Side-chain changes in a nanobody against a bacterial aldo/keto reductase

The target was a bacterial aldo/keto reductase with this sequence: MFYSITLATKLYLNTQEVENNGLEKVIREHLKKSMKNLKTDYIDLYYLHRINRDIPIEDVALVMGKLIQEKQIRGWGLSQVTKETIQKAHELTPVTAVQNLYSLLERDCEDDVFPYCLDNQIGVVAFSPIASGLLSGKVTSETKFEGDDVRKFVPQLTQENIVKNQPIIDILHQFAKEKEATPAQISLAWMLHKYPNVVPIPDSKNKDRIIENLQASSITLSNEEFKKLEKALAQHQVFGHRGHNESENSDFSKKWKNK

The starting nanobody, numbered sequentially along its chain rather than by an antibody scheme, was: QVQLVESGGGLVQAGGSLRLSCAASGSIIGLFYEGWYRQAPGKQRELVAAILWDGIIVYADSVKGRFTLSRDNAKNTVYLQMNSLKPEDTAVYYCNVMALGEYWGQGTQVTVSS

Folding the sequences together gives this model.
């Protein structure tokens, strides 16, 4: 039996490199290096990891279009982008998938990104769907993040905000008990019920937690159960945001400044 | 629309082997994750095995060492090789693919007799 894996990789664009060498040359050199490292002559899905405001997304989209025509990549994607950025890109070279932060504690994508992507048949991937363990209950106000653990810099994971967000966690645990499921499974089932076309990515390499998360596909929420959960969650404010203090070049930096 | 067609189920004696196949009608295998679930009469559907986009494969403890998940992206097909079958493996087996949405096959019956 031959085993093959769909190949996705990420492109990082540096302003100085692009200014020195030209955008198309830089993208092609990065792709060539990625293909060499992956031992392949094509990529299925090539993500722009992060926008760079010094580099127009339209110019990137045009280069991606050439690479698709040449069959070096099958499609391309964007990560942590606004609807406006997606639209500018998609109108020049159809975007295959968008990978954005989304969970019960970070729902901004519901307003514009998700409707736009669904209407235009753009795949949506949710990263951090369990909010770095907060929604599972494994991270509590007594949890300490030590050493190089970047979670100590996430505003939602401060001791104060964990305490303030506890009512949301409690609601999730109550539903989990009633459904004989874990809080993580209820979180994922909620997401899949609300948006059947959104793909949650497991944020653990622990195989037992991957199995737990994948079992969420067997949890059935009735429309009545879903509406009950949504109504209960709507009664509570979310404190803090999930970003890791993104740079000034983040597509979302304005939104987070206004929170 | 993507459709999933399972095949390879049937009746087999304990200790025997079966190979399940799940063919997708589009080039969507390997984009995010895919695998097999099973449901025995009167029980909840449970994960059997899954393979993620990065090549990580997970197996339920009850099938480790006996079942092997694989895929062929060129044929848009996922396989479950089931060896050393036990009566407890009797169930309807469902193919599941997560791509631009969640897709399920119709199910294929596997019956393991004593």
């Amino acid at each position: 039996m031959f085993y093959s894996i769909t190949l996705a990789t990420k492109l990082y664009l540096n302003t100085q490199e692009v200014e020195n060498n030209g955008l198309e040359k830089v993208i092609r050199e990065h792709l060539k290096k990625s293909m060499k490292n992956l031992k392949t002559d094509y990529i299925d899905l090539y993500y722009l990891h992060r926008i760079n405001r010094d580099i127009p997304i339209e110019d990137v989209a045009l280069v991606m279009g050439k690479l698709i025509q040449e069959k070096q990549i099958r499609g391309w994607g964007l990560s942590q982008v606004t609807k406006e950025t997606i639209q500018k890109a998609h109108e020049l070279t159809p975007v295959t998938a968008v990978q954005n932060l989304y969970s019960l504690l970070e729902r901004d994508c519901e307003d514009d990104v998700f409707p736009y992507c669904l209407d235009n048949q753009i795949g949506v991937v949710a990263f951090s769907p369990i909010a770095s363990g907060l929604l599972s209950g494994k991270v509590t106000s007594e949890t300490k993040f030590e050493g190089d653990d970047v979670r100590k810099f996430v505003p939602q994971l401060t001791q104060e905000n964990i305490v303030k967000n506890q009512p949301i966690i409690d609601i999730l645990h109550q539903f989990a008990k009633e459904k004989e499921a874990t809080p993580a499974q209820i979180s994922l089932a909620w997401m899949l019920h609300k948006y059947p076309n959104v793909v949650p990515i497991p944020d653990s390499k622990n195989k037992d937690r991957i199995i737990e998360n994948l079992q969420a596909s067997s949890i059935t929420l009735s429309n009545e159960e879903f509406k009950k959960l949504e109504k209960a969650l709507a009664q509570h404010q979310v404190f803090g945001h999930r970003g890791h203090n993104e740079s000034e070049n983040s597509d979302f930096s304005k939104k987070w400044k206004n929170k | 629309q993507v459709q999933l067609v399972e095949s390879g189920g049937g009746l087999v004696q304990a200790g025997g082997s079966l190979r399940l196949s799940c063919a997708a009608s589009g080039s969507i295998i390997g984009l995010f994750y895919e695998g097999w679930y099973r449901q025995a009469p009167g029980k909840q559907r449970e994960l059997v095995a899954a393979i993620l986009w990065d090549g990580i494969i997970v197996y339920a403890d009850s099938v480790k060492g006996r079942f092997t998940l694989s895929r062929d992206n060129a044929k848009n097909t996922v396989y479950l090789q089931m060896n050393s079958l036990k009566p407890e493996d009797t169930a309807v087996y469902y193919c599941n693919v997560m791509a631009l949405g969640e897709y399920w096959g119709q199910g294929t019956q596997v019956t393991v007799s004593s």

All structures and effects on binding described here were computed, and none has been tested by experiment.

The first mutant carried W53I in CDR2 of the binder, and its predicted association with the target was disfavored relative to the parent. W53 had packed against I201 in a target loop, whereas the smaller isoleucine only grazed target T6. Elsewhere, binder V58 lost its packing on target K207 and binder R45 lost a hydrogen bond to the backbone of target S217. Binder E102 gained a backbone hydrogen bond to target P196, and binder D61 formed a salt bridge with K207, although binder K64 brought a like charge near that lysine. These gains apparently did not make up for the lost contacts, and the starting design remained the parent.

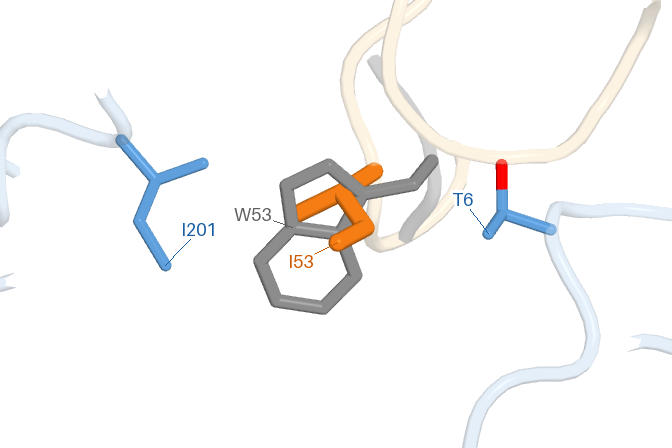
W53I is shown near target T6 and I201, with the old side chain in gray, the new one in orange and target residues in blue. Each close-up shows one of several predicted models, with close polar atoms joined by dashes; some don't hold up in repeat predictions, and the text doesn't count them.

With L31S/W53L/A99M installed, the binder was predicted to prove inferior. Position 31 in CDR1 and position 99 in CDR3 made only marginal contact before and after the changes. Leucine at 53, like isoleucine, gave up target I201 for a slight touch on T6. The binder shifted, and its framework residue Y37 came to pack on target S217. Leaving I201 uncovered was a plausible cost shared with the first mutant, though the other changes may have contributed. The parent was kept.

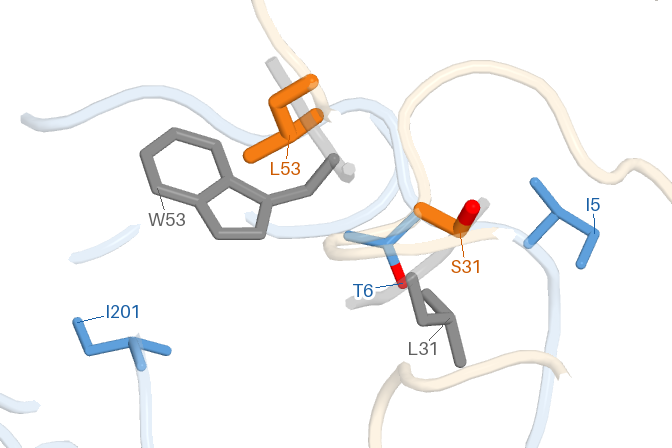
W53L and L31S are shown with target I5, T6 and I201.

The predicted effect of W53I/V58M/G101M on binding was strongly negative. No reliable pose emerged, so only the old contacts offered clues. Besides removing the tryptophan from target I201, this mutant put a long, flexible methionine where CDR2 residue V58 had fitted against K207, I210 and I211 on a target helix. It also added bulk at G101 in CDR3, which had lain close to target P196, N197 and V199. The damage could not be assigned to any one change, and none was retained.

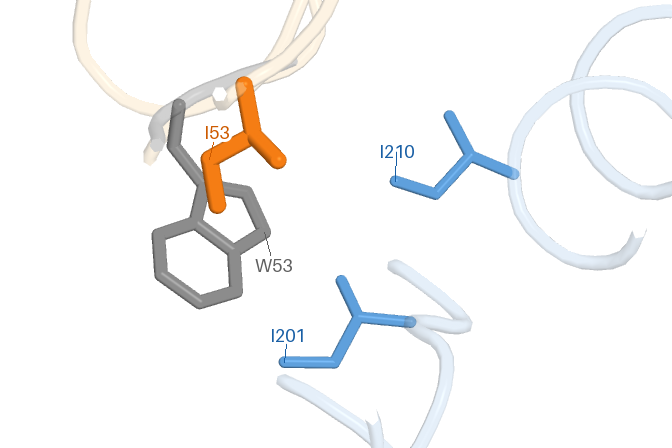
W53I is shown with target I201 and I210.

V58Y/M98K was predicted to be strongly affinity-reducing. It too gave no dependable pose. Tyrosine may have been too large for the place that valine occupied on the target helix. In CDR3, M98 had packed on target V199, and lysine would bring a charge to that nonpolar contact. Either could account for the result, and the parent stood.

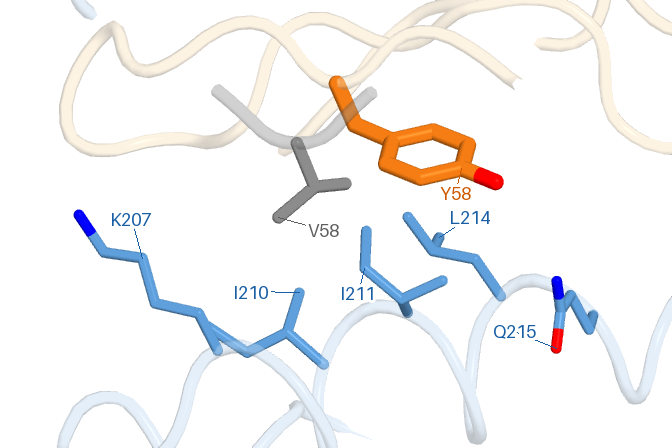
V58Y is shown with target K207, I210, I211, L214 and Q215.

When F32I/W53I/V58L was made, the binder was predicted to bind the target better. In CDR1, F32 had packed on target V125 and V199; in a shifted pose, I32 packed on V199 and I201. I53 now rested on target I5, and L58 kept the helix contacts of the valine. Binder L100 moved from target G123 to A97, binder Y33 gained a hydrogen bond to target S217, and binder R45 traded its bond to the S217 backbone for packing on target S218.

W53I had been unfavorable alone, so its effect evidently depended on its companions. One reading is that I32 took over the contact with I201 that the tryptophan had supplied, although the contributions of I32 and L58 were not separated. This mutant became the parent.

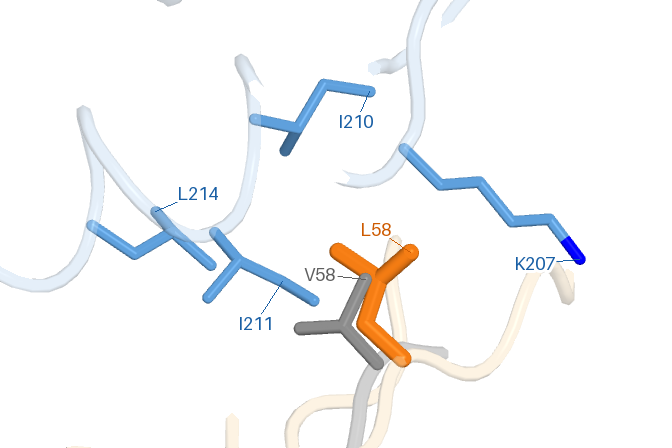
V58L is shown with target K207, I210, I211 and L214.

Once L100D was introduced, the nanobody became a much weaker binder by prediction. The CDR3 leucine had packed on A97 in a target strand, and with aspartate no credible pose was found. A carboxylate is costly to remove from water unless polar partners await it, and this largely nonpolar patch probably offered none. As a single change, it pointed directly to the importance of position 100, where leucine was kept.

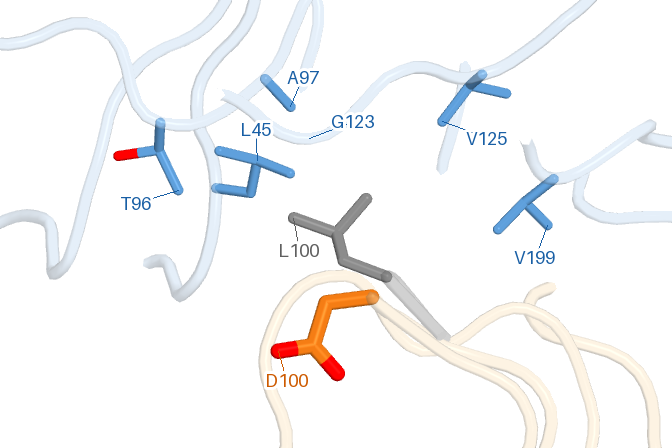
L100D is laid onto the parent's pose, with target L45, T96, A97, G123, V125 and V199.

For the binder carrying I32W/A99V/L100T, the predicted association was heavily disfavored relative to the parent. Again the pose was unresolved. Tryptophan may have crowded the site on target V199 and I201, which had accepted phenylalanine or isoleucine at position 32. Threonine offered target A97 a shorter, more polar side chain than leucine, while A99 had scarcely touched target V199. With two packing positions altered together, the cause remained uncertain, and the changes were discarded.

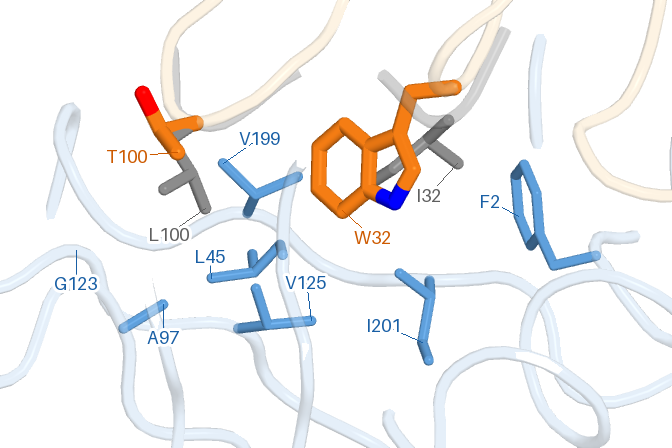
I32W and L100T are laid onto the parent's pose, with target F2, L45, A97, G123, V125, V199 and I201.

With Y33M/A99N in place, the binder was expected to prove equivalent to the parent. Methionine in CDR1 preserved the packing of Y33 on target L214 but lost its hydrogen bond to S217, and N99 was as peripheral as the alanine had been. Binder L100 and W104 gained packing on target G123 and S217, respectively, while binder I53 left target I5. This suggested that nonpolar contact with L214 mattered more at position 33 than the hydroxyl group did. The parent was unchanged.

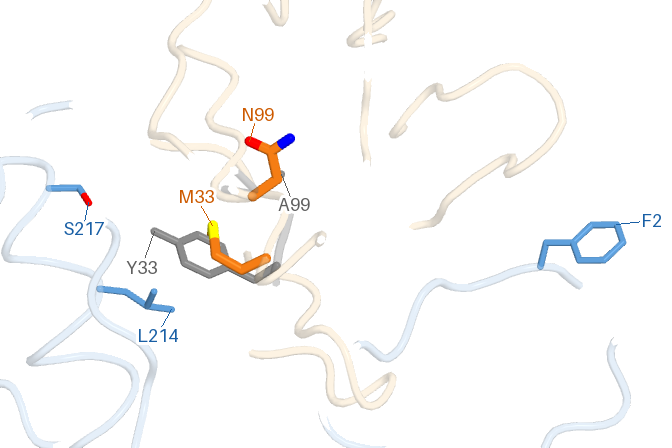
Y33M and A99N are shown with target F2, L214 and S217.

The computed effect of L52M on binding was positive. Both side chains at this CDR2 position packed on target I210, so the gain did not come from a new partner. Around it, binder I56 gained packing on target K207, binder L100 added target G123, and the backbone of binder G30 formed a hydrogen bond to target D44, while binder R45 lost its packing on target S218. The unbranched, more flexible methionine may have let the neighboring residues settle more closely. L52M was carried forward.

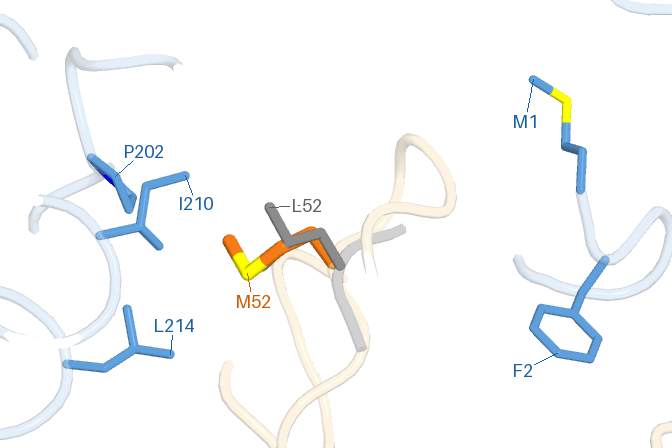
L52M is shown with target M1, F2, P202, I210 and L214.

G101R/E102S, in CDR3, was predicted to be affinity-enhancing. Arginine only brushed target V199, as glycine had. Serine gave up the hydrogen bond from E102 to target S217 and made no lasting contact, and the bond between binder G30 and target D44 also disappeared. The contacts therefore did not explain the improvement. The pair made the loop more positive and probably less flexible, but neither change was tried alone. Both entered the parent.

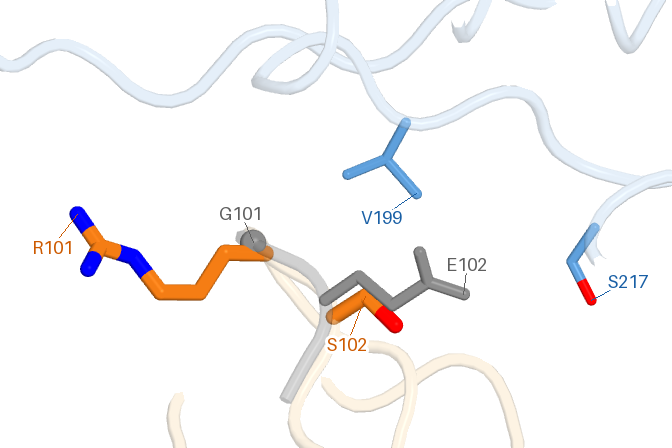
G101R and E102S are shown with target V199 and S217.

When G26A/E34D/L58T was made, the binder was predicted to bind far worse. It had no well-defined pose. In CDR1, G26 had only skimmed target M1 and E34 had no steady contact, whereas L58 had packed on target K207, I210 and I211. Placing a short, polar threonine on that surface was the most obvious liability, though the other changes could have disturbed the shape of the binder. The parent was retained.

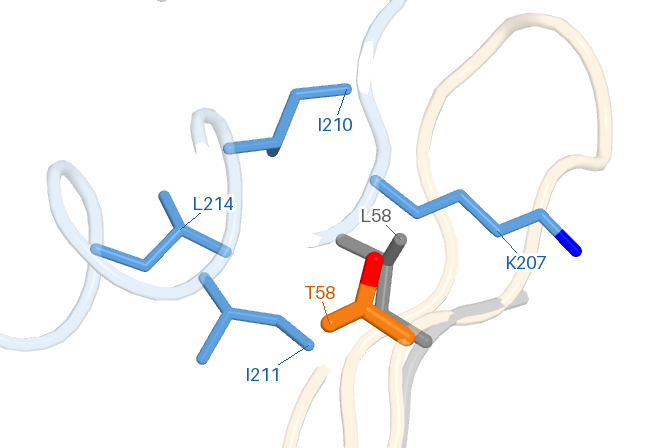
L58T is laid onto the parent's pose, with target K207, I210, I211 and L214.

Once I29Q was introduced, the predicted binding was neither tighter nor weaker. Glutamine in CDR1 kept the packing of isoleucine on target D44 and R74 and added a hydrogen bond to the D44 backbone. These charged loop residues apparently accommodated either kind of side chain, and the new bond may only have repaid the cost of taking the amide out of water. The parent kept I29.

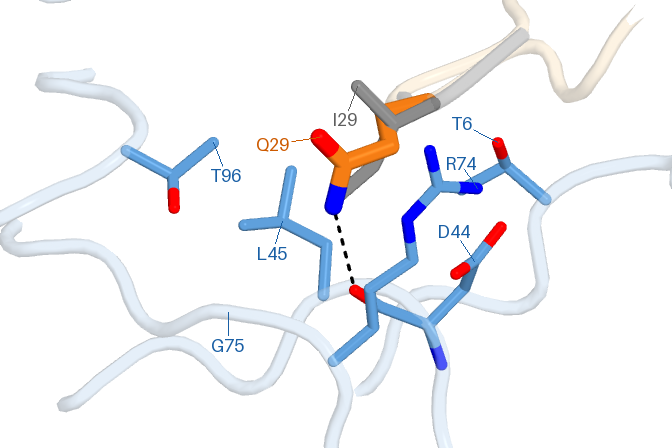
I29Q is shown with target T6, D44, L45, R74, G75 and T96.

For the binder carrying V97Y/A99L/L100A, the modeled association was strongly disfavored. It could not be placed reliably on the target. In the parent, binder L100 packed on target L45 and A97, and alanine would remove most of that contact. Binder V97 and A99 had little or no contact, so enlarging them might instead have distorted CDR3. The result agreed with the other replacements of L100 without isolating its role, and the parent stood.

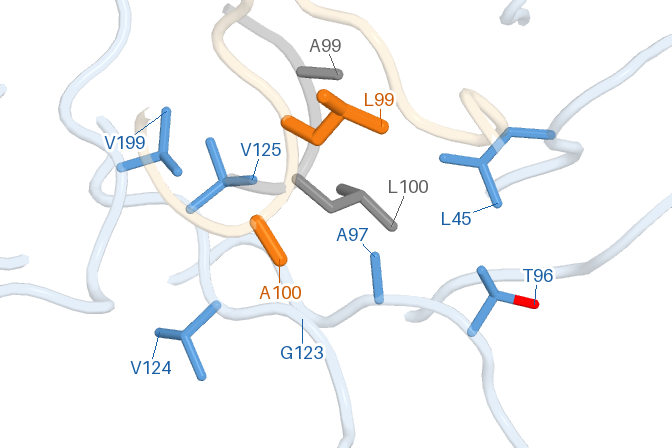
L100A and A99L are laid onto the parent's pose, with target L45, T96, A97, G123, V124, V125 and V199.

With Y33N installed, the binder was predicted to prove markedly inferior. Asparagine hardly reached target L214, on which tyrosine had packed, and binder I56 lost its contact with target K207. Since methionine had been tolerated here in an earlier parent, the position seemed to need length and nonpolar surface rather than an aromatic ring as such. Y33 was kept.

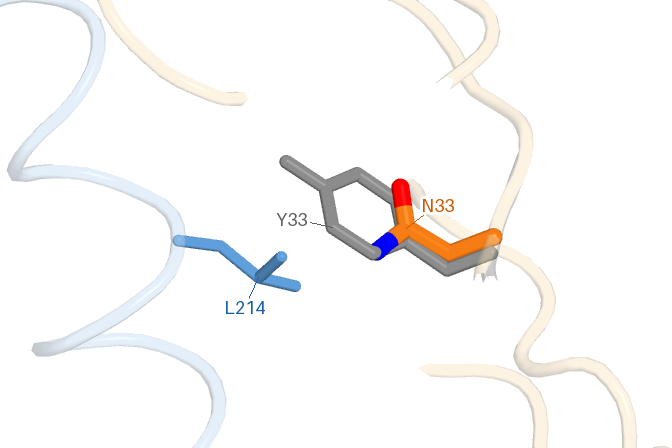
Y33N is shown with target L214.

The modeled effect of I32N on binding was strongly negative. Asparagine exchanged the packing of isoleucine on target I201 for a hydrogen bond to the backbone of target P200, and binder L100 gained contact with target T96. The hydrogen bond was evidently a poor substitute for nonpolar packing. Unlike the amide at position 29, this one sat among hydrophobic residues and forfeited the original contact. The change was not retained.

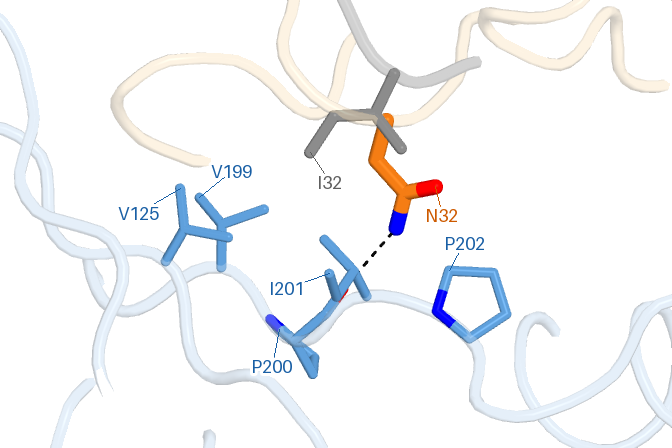
I32N is shown with target V125, V199, P200, I201 and P202.

G26R/L58G was predicted to be severely affinity-reducing. R26 made no steady contact where glycine had grazed target M1. G58 lost the packing on target K207 and I210 and barely met I211, while binder I56 and N73 gained contacts with target K205 and I5, respectively. Stripping the side chain from position 58 was the likelier cause, although G26R was not examined separately. The parent was kept.

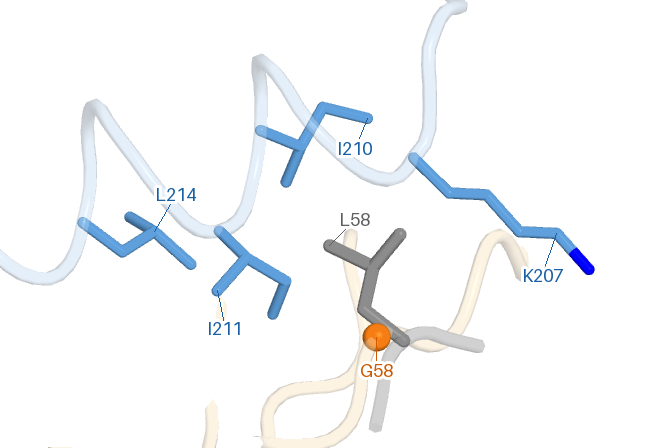
L58G is shown with target K207, I210, I211 and L214.

The best design overall thus carried F32I/L52M/W53I/V58L/G101R/E102S. It was predicted to bind far better than the starting nanobody, with a confidently modeled interface, and its sequence was: QVQLVESGGGLVQAGGSLRLSCAASGSIIGLIYEGWYRQAPGKQRELVAAIMIDGIILYADSVKGRFTLSRDNAKNTVYLQMNSLKPEDTAVYYCNVMALRSYWGQGTQVTVSS

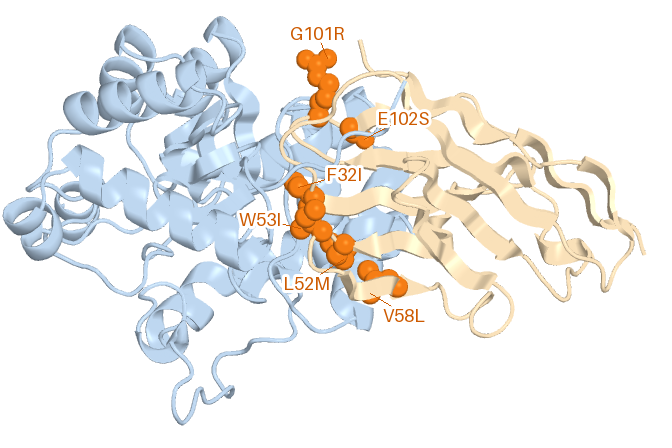
The whole final complex is shown with the target in pale blue, the binder in pale orange and the side chains that differ from the start as orange spheres.

For this target, the predictions favored nonpolar side chains of fitting size at a few binder positions. Isoleucine at 32 covered target I201, leucine at 100 lay on target L45 and A97, and methionine at 98 packed on target V199. Along the helical surface, they favored methionine at 52 against target I210, leucine at 58 against K207, I210 and I211, and tyrosine or methionine at 33 against L214. The binder's framework residues Y37, R45 and L47 were never varied, but they supplied hydrogen bonds along target L214 to S218 in both the first and final models.

The predictions were more permissive at binder positions 29 and 99, which accepted amides, and they favored R101 with S102 for reasons the contacts left unclear. They argued against short polar or charged side chains at 32, 33 and 100, and against shrinking W53 unless another residue covered target I201. Less directly, they argued against tryptophan at 32, lysine at 98, and very small, polar or bulky residues at 58. An added hydrogen bond was not predicted to help when it came at the expense of hydrophobic packing.